# Mutating a nanobody against the sulfur carrier protein ThiS

The target was ThiS from Actinomycetota, a small sulfur carrier protein of thiamine biosynthesis. The binder was a nanobody (VHH) of 126 residues. All structures and binding effects described here were predicted by computation, and none was measured in a laboratory.

Target sequence: MIEIFLNGSLRRVPELTTIDGLIESIGLQKKGVAIAVNSEVIPRSNWTEKSLLPQDKVELLTIAQGG

Starting nanobody: EVQLQASGGGLVQAGGSLRLSCAASGRTSSIKLMAWFRQAPGKEREFVTAINVGDGRASYTDSVKGRFTISRDNAKNTVYLEMNSLKPEDTAVYYCATRTHAIVFGPTDEGGYDYWGQGTQVTVSS

Co-folded model of the target and the binder:
């Protein structure tokens, strides 16, 4: 288990948890969401490949979809 | 479908070193995680180490930290396990395995791996 921050709150996740894995574990729909790790926005195409590190600061951002 | 070929096992004295290899073939672009498990006589198969093939990050079980190193060669679709400071307790059949699904739960549950290689025997004598 490693500890990360999710929108400022401490959360424990298994080692090698990816961004995609984190999103699924909390039941979040991927549509309309952006993810930043340590202030860097991570493209959705990289969510399945990027593992989280201990103490990573993860920010979930809701993106308005214009229409 | 993915096929895995493990090799590099053998007999070594305690304190010695071995390097295991696990070569993947087939639909290797679907591989997300590659891992080593081991099974000692009379024991259940246990997690040793895994590497995320996308970013190269690795996880190790506590008993091998500082002694074993997993690495990858993406061009050859191969992972290596460098085993140093070997102990008789490391004696086991070592299996490599792959996960082709998202890494939602950690690497230690063998049920999360969909393809398995044949084992390679590692024997550490005193």
């Amino acid at each position: 288990m490693i500890e990360i921050f999710l929108n400022g709150s401490l959360r424990r996740v298994p080692e090698l948890t990816t961004i995609d894995g984190l999103i699924e574990s909390i039941g979040l729909q991927k549509k309309g969401v952006a993810i930043a790790v340590n202030s860097e926005v991570i493209p959705r195409s990289n969510w399945t490949e990027k593992s989280l590190l201990p103490q990573d600061k993860v920010e979930l951002l809701t993106i308005a979809q214009g229409g | 479908e993915v096929q895995l070929q493990a090799s590099g096992g053998g007999l070594v004295q305690a304190g010695g070193s071995l390097r295991l290899s696990c070569a993947a073939s087939g639909r290797t672009s679907s591989i997300k995680l590659m891992a080593w498990f081991r099974q000692a006589p009379g024991k259940e198969r246990e997690f040793v180490t895994a590497i995320n093939v996308g970013d190269g990050r690795a996880s190790y079980t506590d008993s091998v930290k500082g002694r074993f190193t997993i690495s990858r060669d993406n061009a050859k679709n191969t992972v290596y396990l460098e085993m140093n400071s070997l102990k008789p307790e490391d004696t086991a059949v070592y299996y490599c395995a792959t996960r082709t699904h998202a890494i939602v739960f950690g690497p230690t549950d063998e049920g999360g791996y969909d393809y398995w290689g044949q084992g390679t025997q590692v024997t550490v004598s005193s």

Residues are numbered sequentially along each chain, without an antibody numbering scheme. The site on ThiS lay mainly on two loops, one carrying Glu15 and Leu16 and the other Glu49, Ser51 and Leu53, and it extended to Gly21 in a neighbouring helix. It thus offered nonpolar side chains alongside acidic groups and hydrogen-bond partners. The nanobody's CDR2 met both loops, while CDR3 reached target Leu16, Gly21 and Glu24.

In each round, a script introduced a pair of mutations into the template, meaning the best design so far, and the variant was compared with that template.

## Round 1: R57K and G106S

Arg57 in CDR2 rested against target Ser51 and Leu53, and Gly106 in CDR3 grazed target Pro14 and Glu15. With lysine and serine in their places, predicted binding was essentially unchanged, and the template was kept. The variant could not be placed reliably on ThiS. Lysine retains arginine's positive charge and long aliphatic stem, which may explain why it was tolerated.

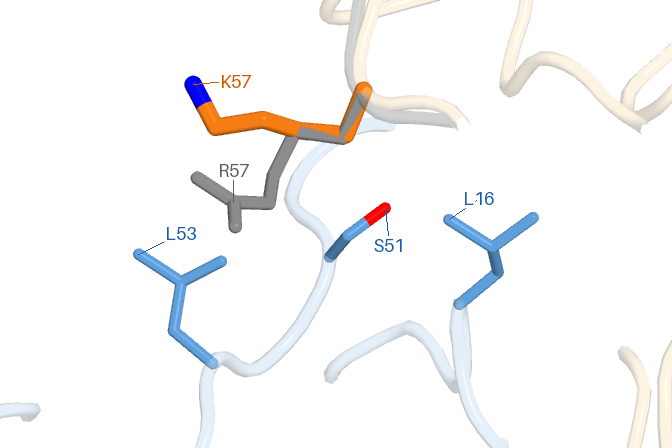
R57K beside target Leu16, Ser51 and Leu53, with the old side chain in gray, the new one in orange and the target's residues in blue. Throughout, dashed lines are the polar contacts of just the one model drawn; the text goes by what most predictions agree on, which may be fewer bonds.

## Round 2: G54P and A58G

Both mutations fell in CDR2, where Gly54 lightly touched target Glu49 and Ala58 brushed target Leu16. The variant underperformed in silico and was discarded. Its binding mode was uncertain, but proline restricts a backbone and glycine loosens it, so either could have disturbed the loop's shape.

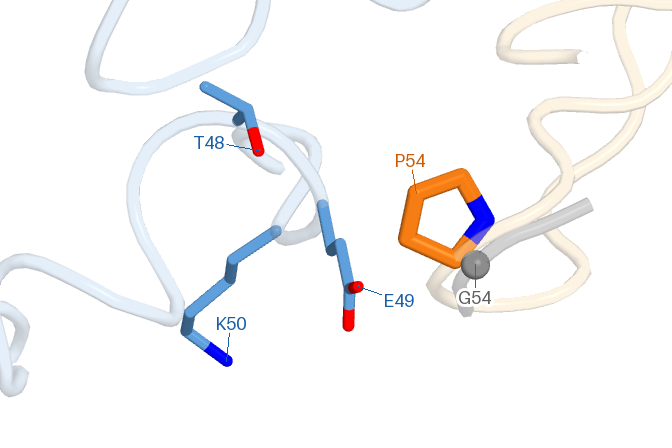
G54P, superimposed on the template's pose, near target Thr48, Glu49 and Lys50.

## Round 3: L33K and R57N

Lysine replaced Leu33 of CDR1, a marginal neighbour of target Leu16, and asparagine replaced the Arg57 that lay against target Ser51 and Leu53. This design was predicted to bind more weakly and was dropped. No dependable complex emerged, although both mutations put polar groups near target leucines, a plausible mismatch.

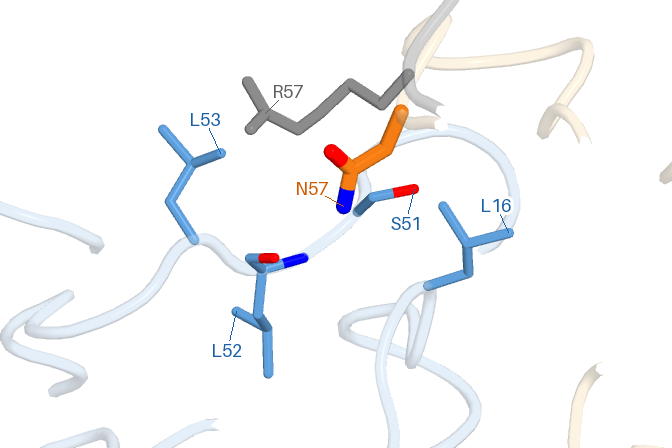
R57N, overlaid on the template's pose, with target Leu16, Ser51, Leu52 and Leu53.

## Round 4: A102S and I103L

In CDR3, Ala102 only just reached target Asp20, and Ile103 had no consistent partner. Exchanging them for serine and leucine made no appreciable difference in silico, so the template stayed. The new contacts could not be assigned, but both substitutions were chemically modest.

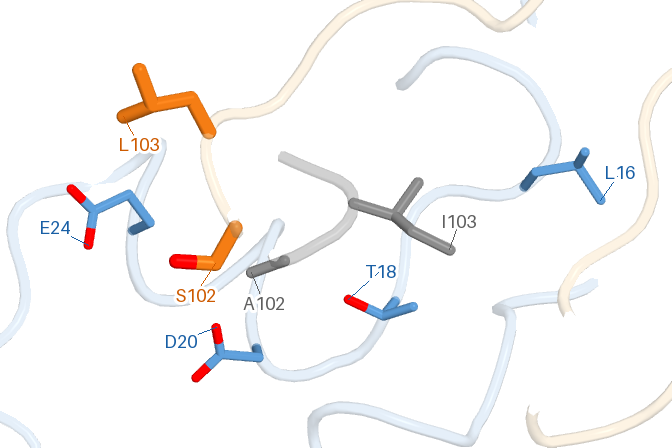
A102S and I103L with target Leu16, Thr18, Asp20 and Glu24.

## Round 5: G106P and P107T

These mutations shifted a proline one place along CDR3, replacing Gly106, which skimmed target Pro14 and Glu15, and putting threonine where Pro107 had leaned on target Leu16. Weaker binding was predicted, and neither was retained. The geometry was unresolved; moving the proline may have changed the turn of the loop.

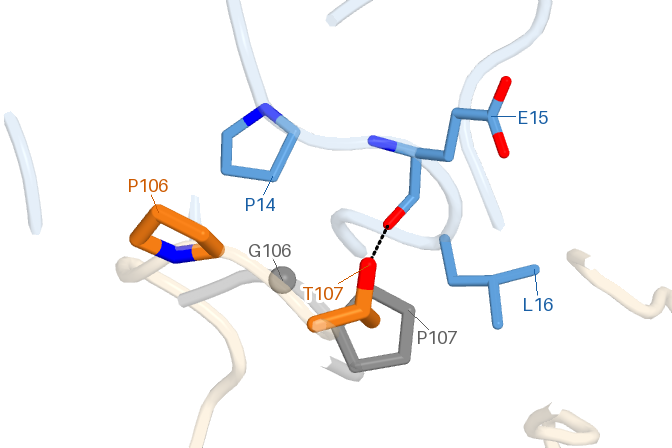
G106P and P107T alongside target Pro14, Glu15 and Leu16.

## Round 6: I103T and P107Y

The binder's Ile103, without a lasting contact, became threonine, while Pro107, seated against target Leu16, became tyrosine. The pair underperformed the template in silico and was set aside. No trustworthy pose was obtained. Loss of Pro107 was shared with the previous round, hinting that its compact, rigid ring was useful.

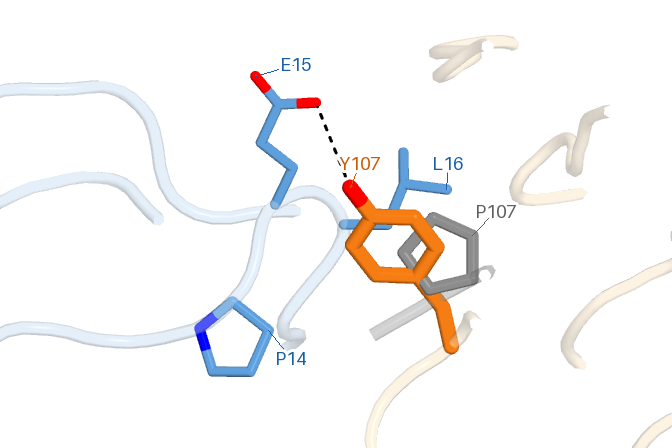
P107Y near target Pro14, Glu15 and Leu16.

## Round 7: R57E and A58K

Glutamate reversed the charge of the binder's Arg57, next to target Ser51 and Leu53, and lysine replaced Ala58 at the edge of target Leu16. The result was expected to be a weaker binder and was not adopted. Its placement remained doubtful, though the cost of holding new charges close to leucines offered a possible reason.

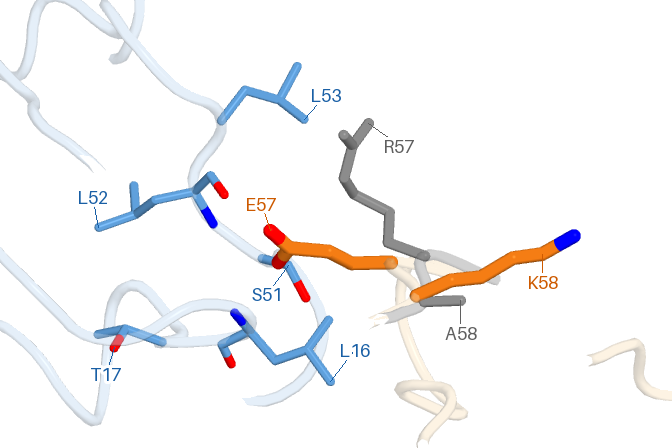
R57E and A58K, mapped onto the template's pose, with target Leu16, Ser51 and Leu53.

## Round 8: R57S and G106L

The binder's Arg57 was shortened to serine beside target Ser51 and Leu53, and Gly106, in faint contact with target Pro14 and Glu15, was enlarged to leucine. Predicted binding weakened, leaving the template in place. Without a reliable structure, lost contact at position 57 could not be distinguished from crowding at position 106.

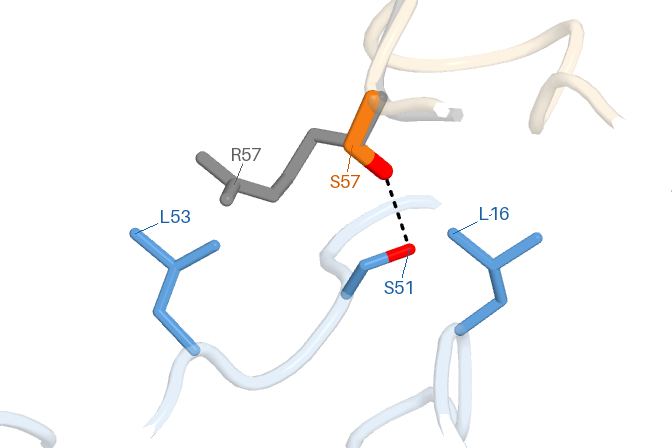
R57S with target Leu16, Ser51 and Leu53.

## Round 9: R57S and I103L

Serine again replaced the arginine adjoining target Ser51 and Leu53, now together with leucine for Ile103, which had no regular contact with ThiS. The variant underperformed in silico and was rejected. Its pose was also uncertain. Because I103L had been tolerated in round 4, R57S was the likelier cause, though it was never tested alone.

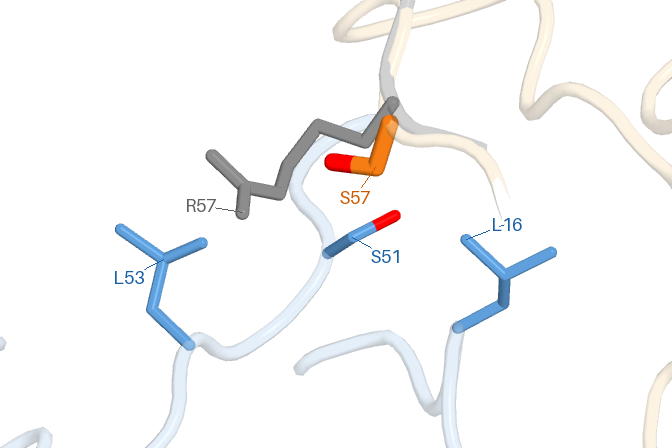
R57S, superimposed on the template's pose, beside target Leu16, Ser51 and Leu53.

## Round 10: G54A and V104L

Gly54 of CDR2, which grazed target Glu49, gained a methyl group, and Val104 of CDR3, which sat against target Gly21 and Glu24, grew to leucine. The design was predicted to bind more weakly and went no further. Its contacts could not be established. A longer side chain at position 104 may have fitted poorly against the helix.

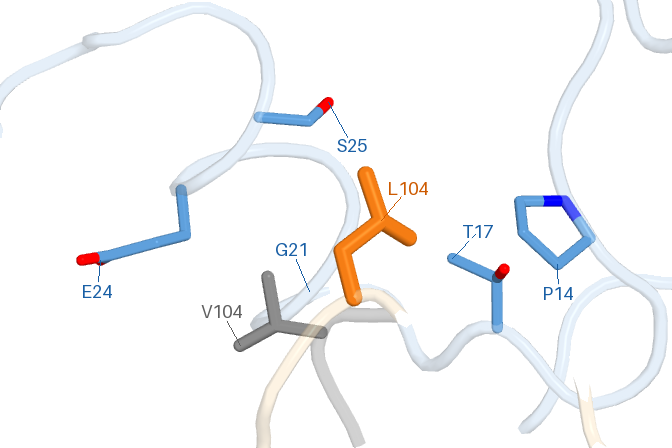
V104L among target Pro14, Thr17, Gly21, Glu24 and Ser25.

## Round 11: L33W and A58Y

Aromatic residues replaced the binder's Leu33 and Ala58, each of which had made only glancing contact with target Leu16. A weaker binder was expected from this pair, and the template stood. Two large rings might have crowded the same target leucine, but the complex was too uncertain to show this.

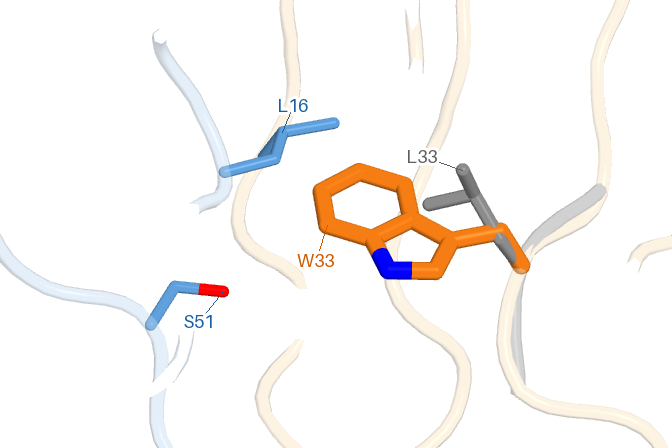
L33W, overlaid on the template's pose, with target Leu16 and Ser51.

## Round 12: N52D and G54Y

Asn52 in CDR2 formed hydrogen bonds to target Ser51 and the backbone of target Glu49, a residue that the binder's Gly54 also brushed. With aspartate and tyrosine substituted, the design underperformed in silico and was abandoned. No convincing pose was found. Aspartate lacks asparagine's hydrogen-bond donor and would bring a negative charge near target Glu49, although the tyrosine could also have contributed.

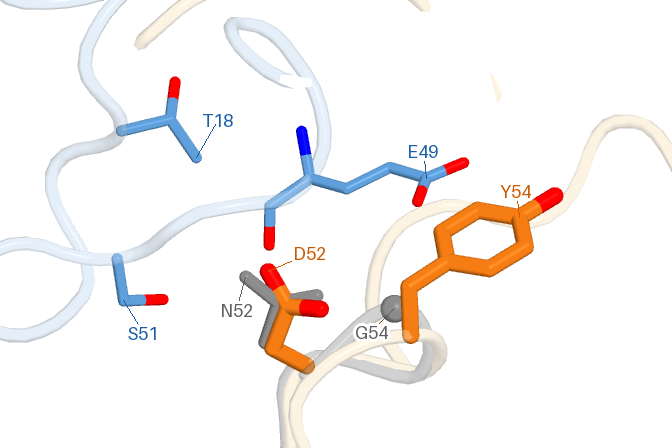
N52D and G54Y, mapped onto the template's pose, near target Thr18, Glu49 and Ser51.

## Round 13: G54H and R57V

In CDR2, histidine replaced Gly54, at the fringe of target Glu49, and valine replaced Arg57, against target Ser51 and Leu53. The variant was predicted to bind more tightly and became the template.

His54 now lay against target Glu49, while Val57 kept the arginine's partners and added target Leu16. A branched hydrocarbon probably suited the space between the two target leucines. That reading also fitted the tolerance of lysine's aliphatic stem and the poorer predictions with asparagine, glutamate and serine. Both mutations added contact, however, so neither could be credited alone.

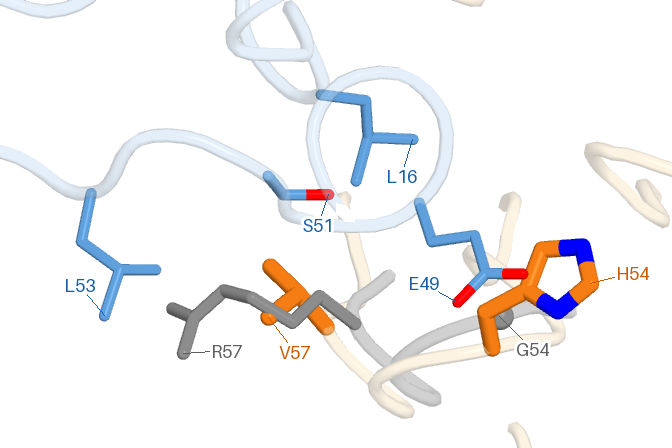
G54H and R57V with target Leu16, Glu49, Ser51 and Leu53.

## Round 14: L33V and S59G

In the new template, Leu33 rested on target Leu16, and Ser59 of CDR2 contacted target Glu15 and Leu16, with a hydrogen bond to the glutamate. When they were trimmed to valine and glycine, the modelled interface deteriorated, and the pair was dropped. Val33 no longer held a consistent contact, and Gly59 scarcely reached either target residue. Both truncations apparently withdrew support from the same target loop.

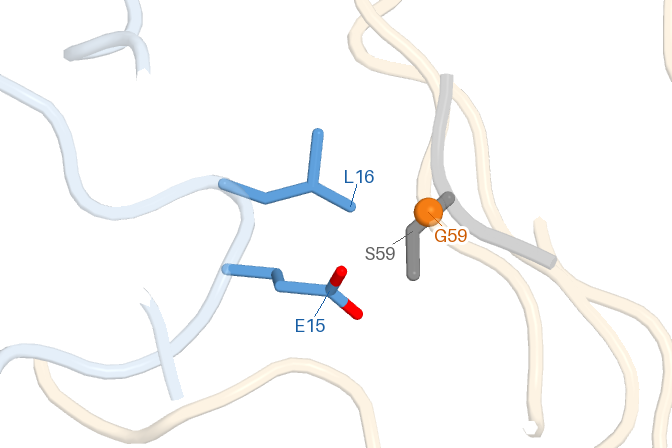
S59G beside target Glu15 and Leu16.

## Round 15: N52A and D55S

Alanine replaced the binder's Asn52, hydrogen-bonded to target Ser51 and the Glu49 backbone, and serine replaced Asp55, bonded to both the side chain and backbone of target Ser51. The variant was expected to be a far weaker binder and was discarded. It could no longer be positioned with confidence. These CDR2 hydrogen bonds probably anchored the nanobody, although their separate contributions were not resolved.

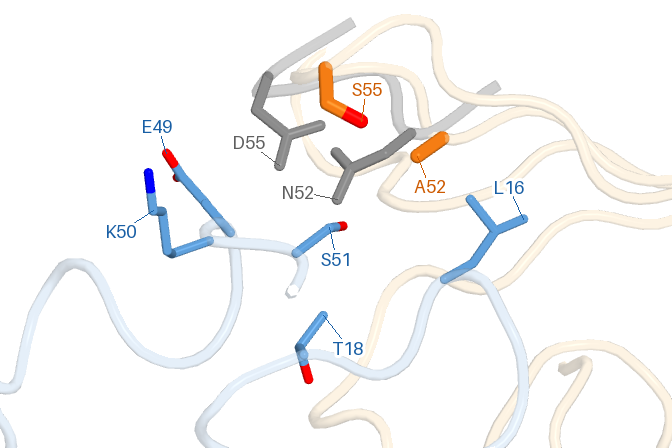
N52A and D55S with target Leu16, Thr18, Glu49, Lys50 and Ser51.

## Round 16: S59N and F105M

The binder's Ser59, hydrogen-bonded to target Glu15, became asparagine, and Phe105 of CDR3, which skimmed target Pro14, became methionine. The modelled interface deteriorated, so the template was retained. Asn59 still lay against target Glu15 and Leu16 but lacked the hydrogen bond, whereas Met105 kept the same faint contact as phenylalanine. The missing bond, also lost in round 14, was the more evident explanation.

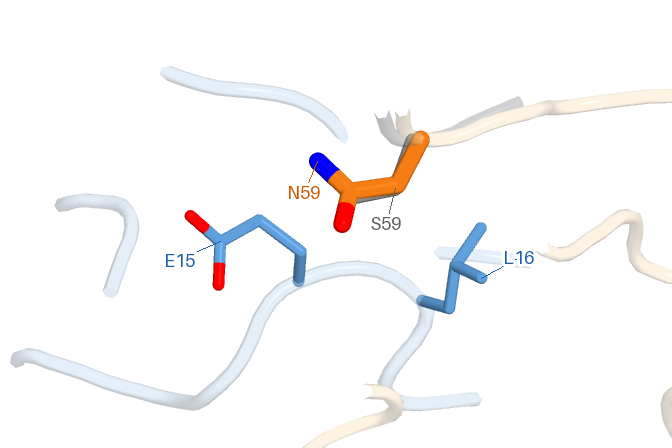
S59N next to target Glu15 and Leu16.

## Round 17: F105Y and T108D

In CDR3, Phe105, on the margin of target Pro14, acquired a hydroxyl group, and Thr108, with no persistent target contact, became aspartate. This design outperformed the template in silico and replaced it. Tyr105 still only grazed target Pro14, and Asp108 found no stable partner, so the contacts did not explain the gain.

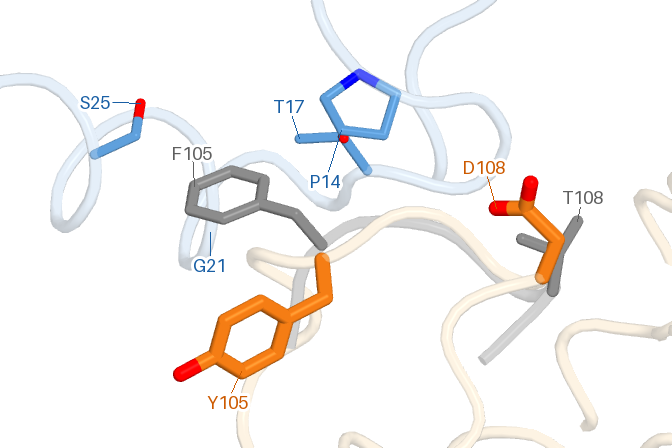
F105Y and T108D with target Pro14, Thr17, Gly21 and Ser25.

## Round 18: A102T and V104P

Threonine replaced Ala102 of CDR3, then in slight contact with target Asp20 and Glu24, and proline replaced Val104, which lay on target Gly21 and Glu24. The modelled interface improved greatly, and both mutations were carried forward.

Thr102 formed a hydrogen bond to target Asp20 and nestled against both that residue and target Thr48. Pro104 settled on target Thr17 and Gly21. Elsewhere, Lys32 of CDR1 gained a hydrogen bond to target Thr48, while the binder's Pro107 lost its contact with target Leu16. Threonine offers a methyl group as well as a hydroxyl, perhaps supplying what serine had lacked in round 4. Proline may have stiffened the loop and fitted closer to the helix than valine or leucine could. The gain belonged to the pair, since neither was tested separately.

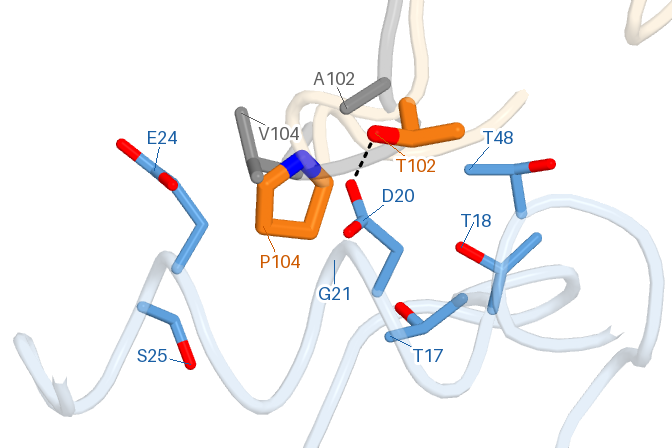
A102T and V104P among target Thr17, Asp20, Gly21, Glu24 and Thr48.

## Round 19: H54R and S59K

Two basic residues entered CDR2: arginine for His54, which rested against target Glu49, and lysine for Ser59, which was hydrogen-bonded to target Glu15 and touched target Leu16. The variant was predicted to bind far more weakly and was not kept.

Arg54 and Lys59 nevertheless formed salt bridges with target Glu49 and Glu15, respectively. The serine's hydrogen bond was gone, as was the bond from the binder's Lys32 to target Thr48, and Pro107 returned to target Leu16. The longer side chains may have shifted the nanobody away from the fit reached in round 18, at a cost that the salt bridges could not repay.

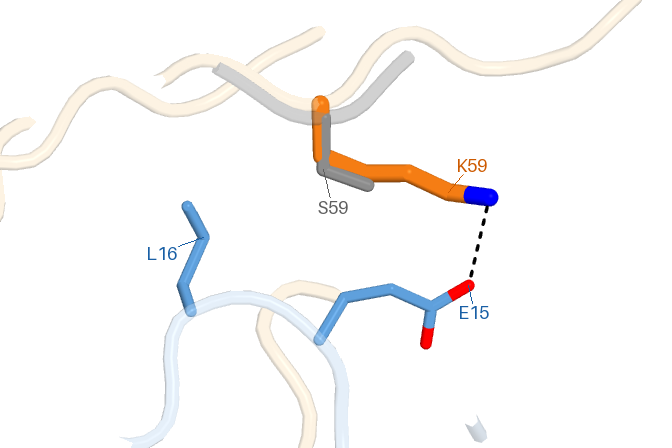
S59K with target Glu15 and Leu16.

## The final design: G54H, R57V, A102T, V104P, F105Y and T108D

The best design was the template established in round 18, which combined the mutations of rounds 13, 17 and 18. It was expected to be a far stronger binder than the starting nanobody, and its interface was modelled with confidence.

Final sequence: EVQLQASGGGLVQAGGSLRLSCAASGRTSSIKLMAWFRQAPGKEREFVTAINVHDGVASYTDSVKGRFTISRDNAKNTVYLEMNSLKPEDTAVYYCATRTHTIPYGPDDEGGYDYWGQGTQVTVSS

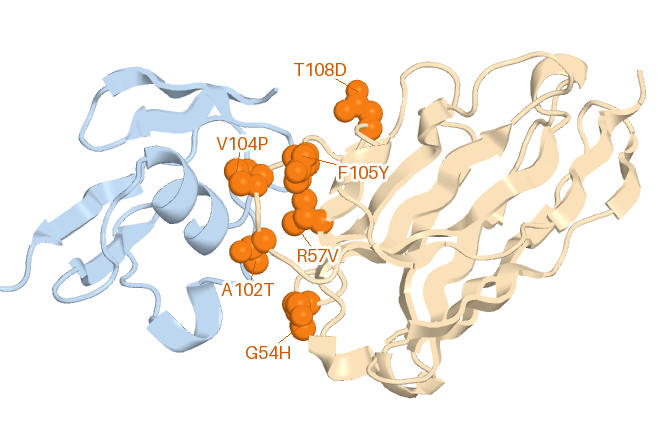
The whole final complex, with ThiS in pale blue, the nanobody in pale orange and the side chains that differ from the start as orange spheres.

## What ThiS wants from a binder

The predictions favored short polar side chains at the hydrogen-bonding positions of CDR2: Asn52 and Asp55 for the target loop at Glu49 and Ser51, and Ser59 for target Glu15. Around these, they favored moderately sized nonpolar residues, with Val57 spanning target Leu16 and Leu53, and Leu33 also meeting target Leu16. His54 supplied a ring against target Glu49.

Near the helix, the preferred CDR3 was built from compact residues. Thr102 engaged target Asp20 and Thr48, Pro104 lay on target Thr17 and Gly21, and Pro107 ended against target Glu15. Lys32 of CDR1 added a hydrogen-bond donor for target Thr48. Tyr105 and Asp108 were favored together, without a clear structural reason.

Because all mutations came in pairs, the preferences at single positions remained inferences. The predictions disfavored designs that removed the CDR2 hydrogen bonds, placed small polar or acidic residues at binder position 57, replaced Pro107, or set bulky aromatics around target Leu16. They also disfavored long basic residues at binder positions 54 and 59 together, even though both found acidic partners. At this site, the predictions rewarded close fit and well-placed hydrogen bonds over added charge pairing.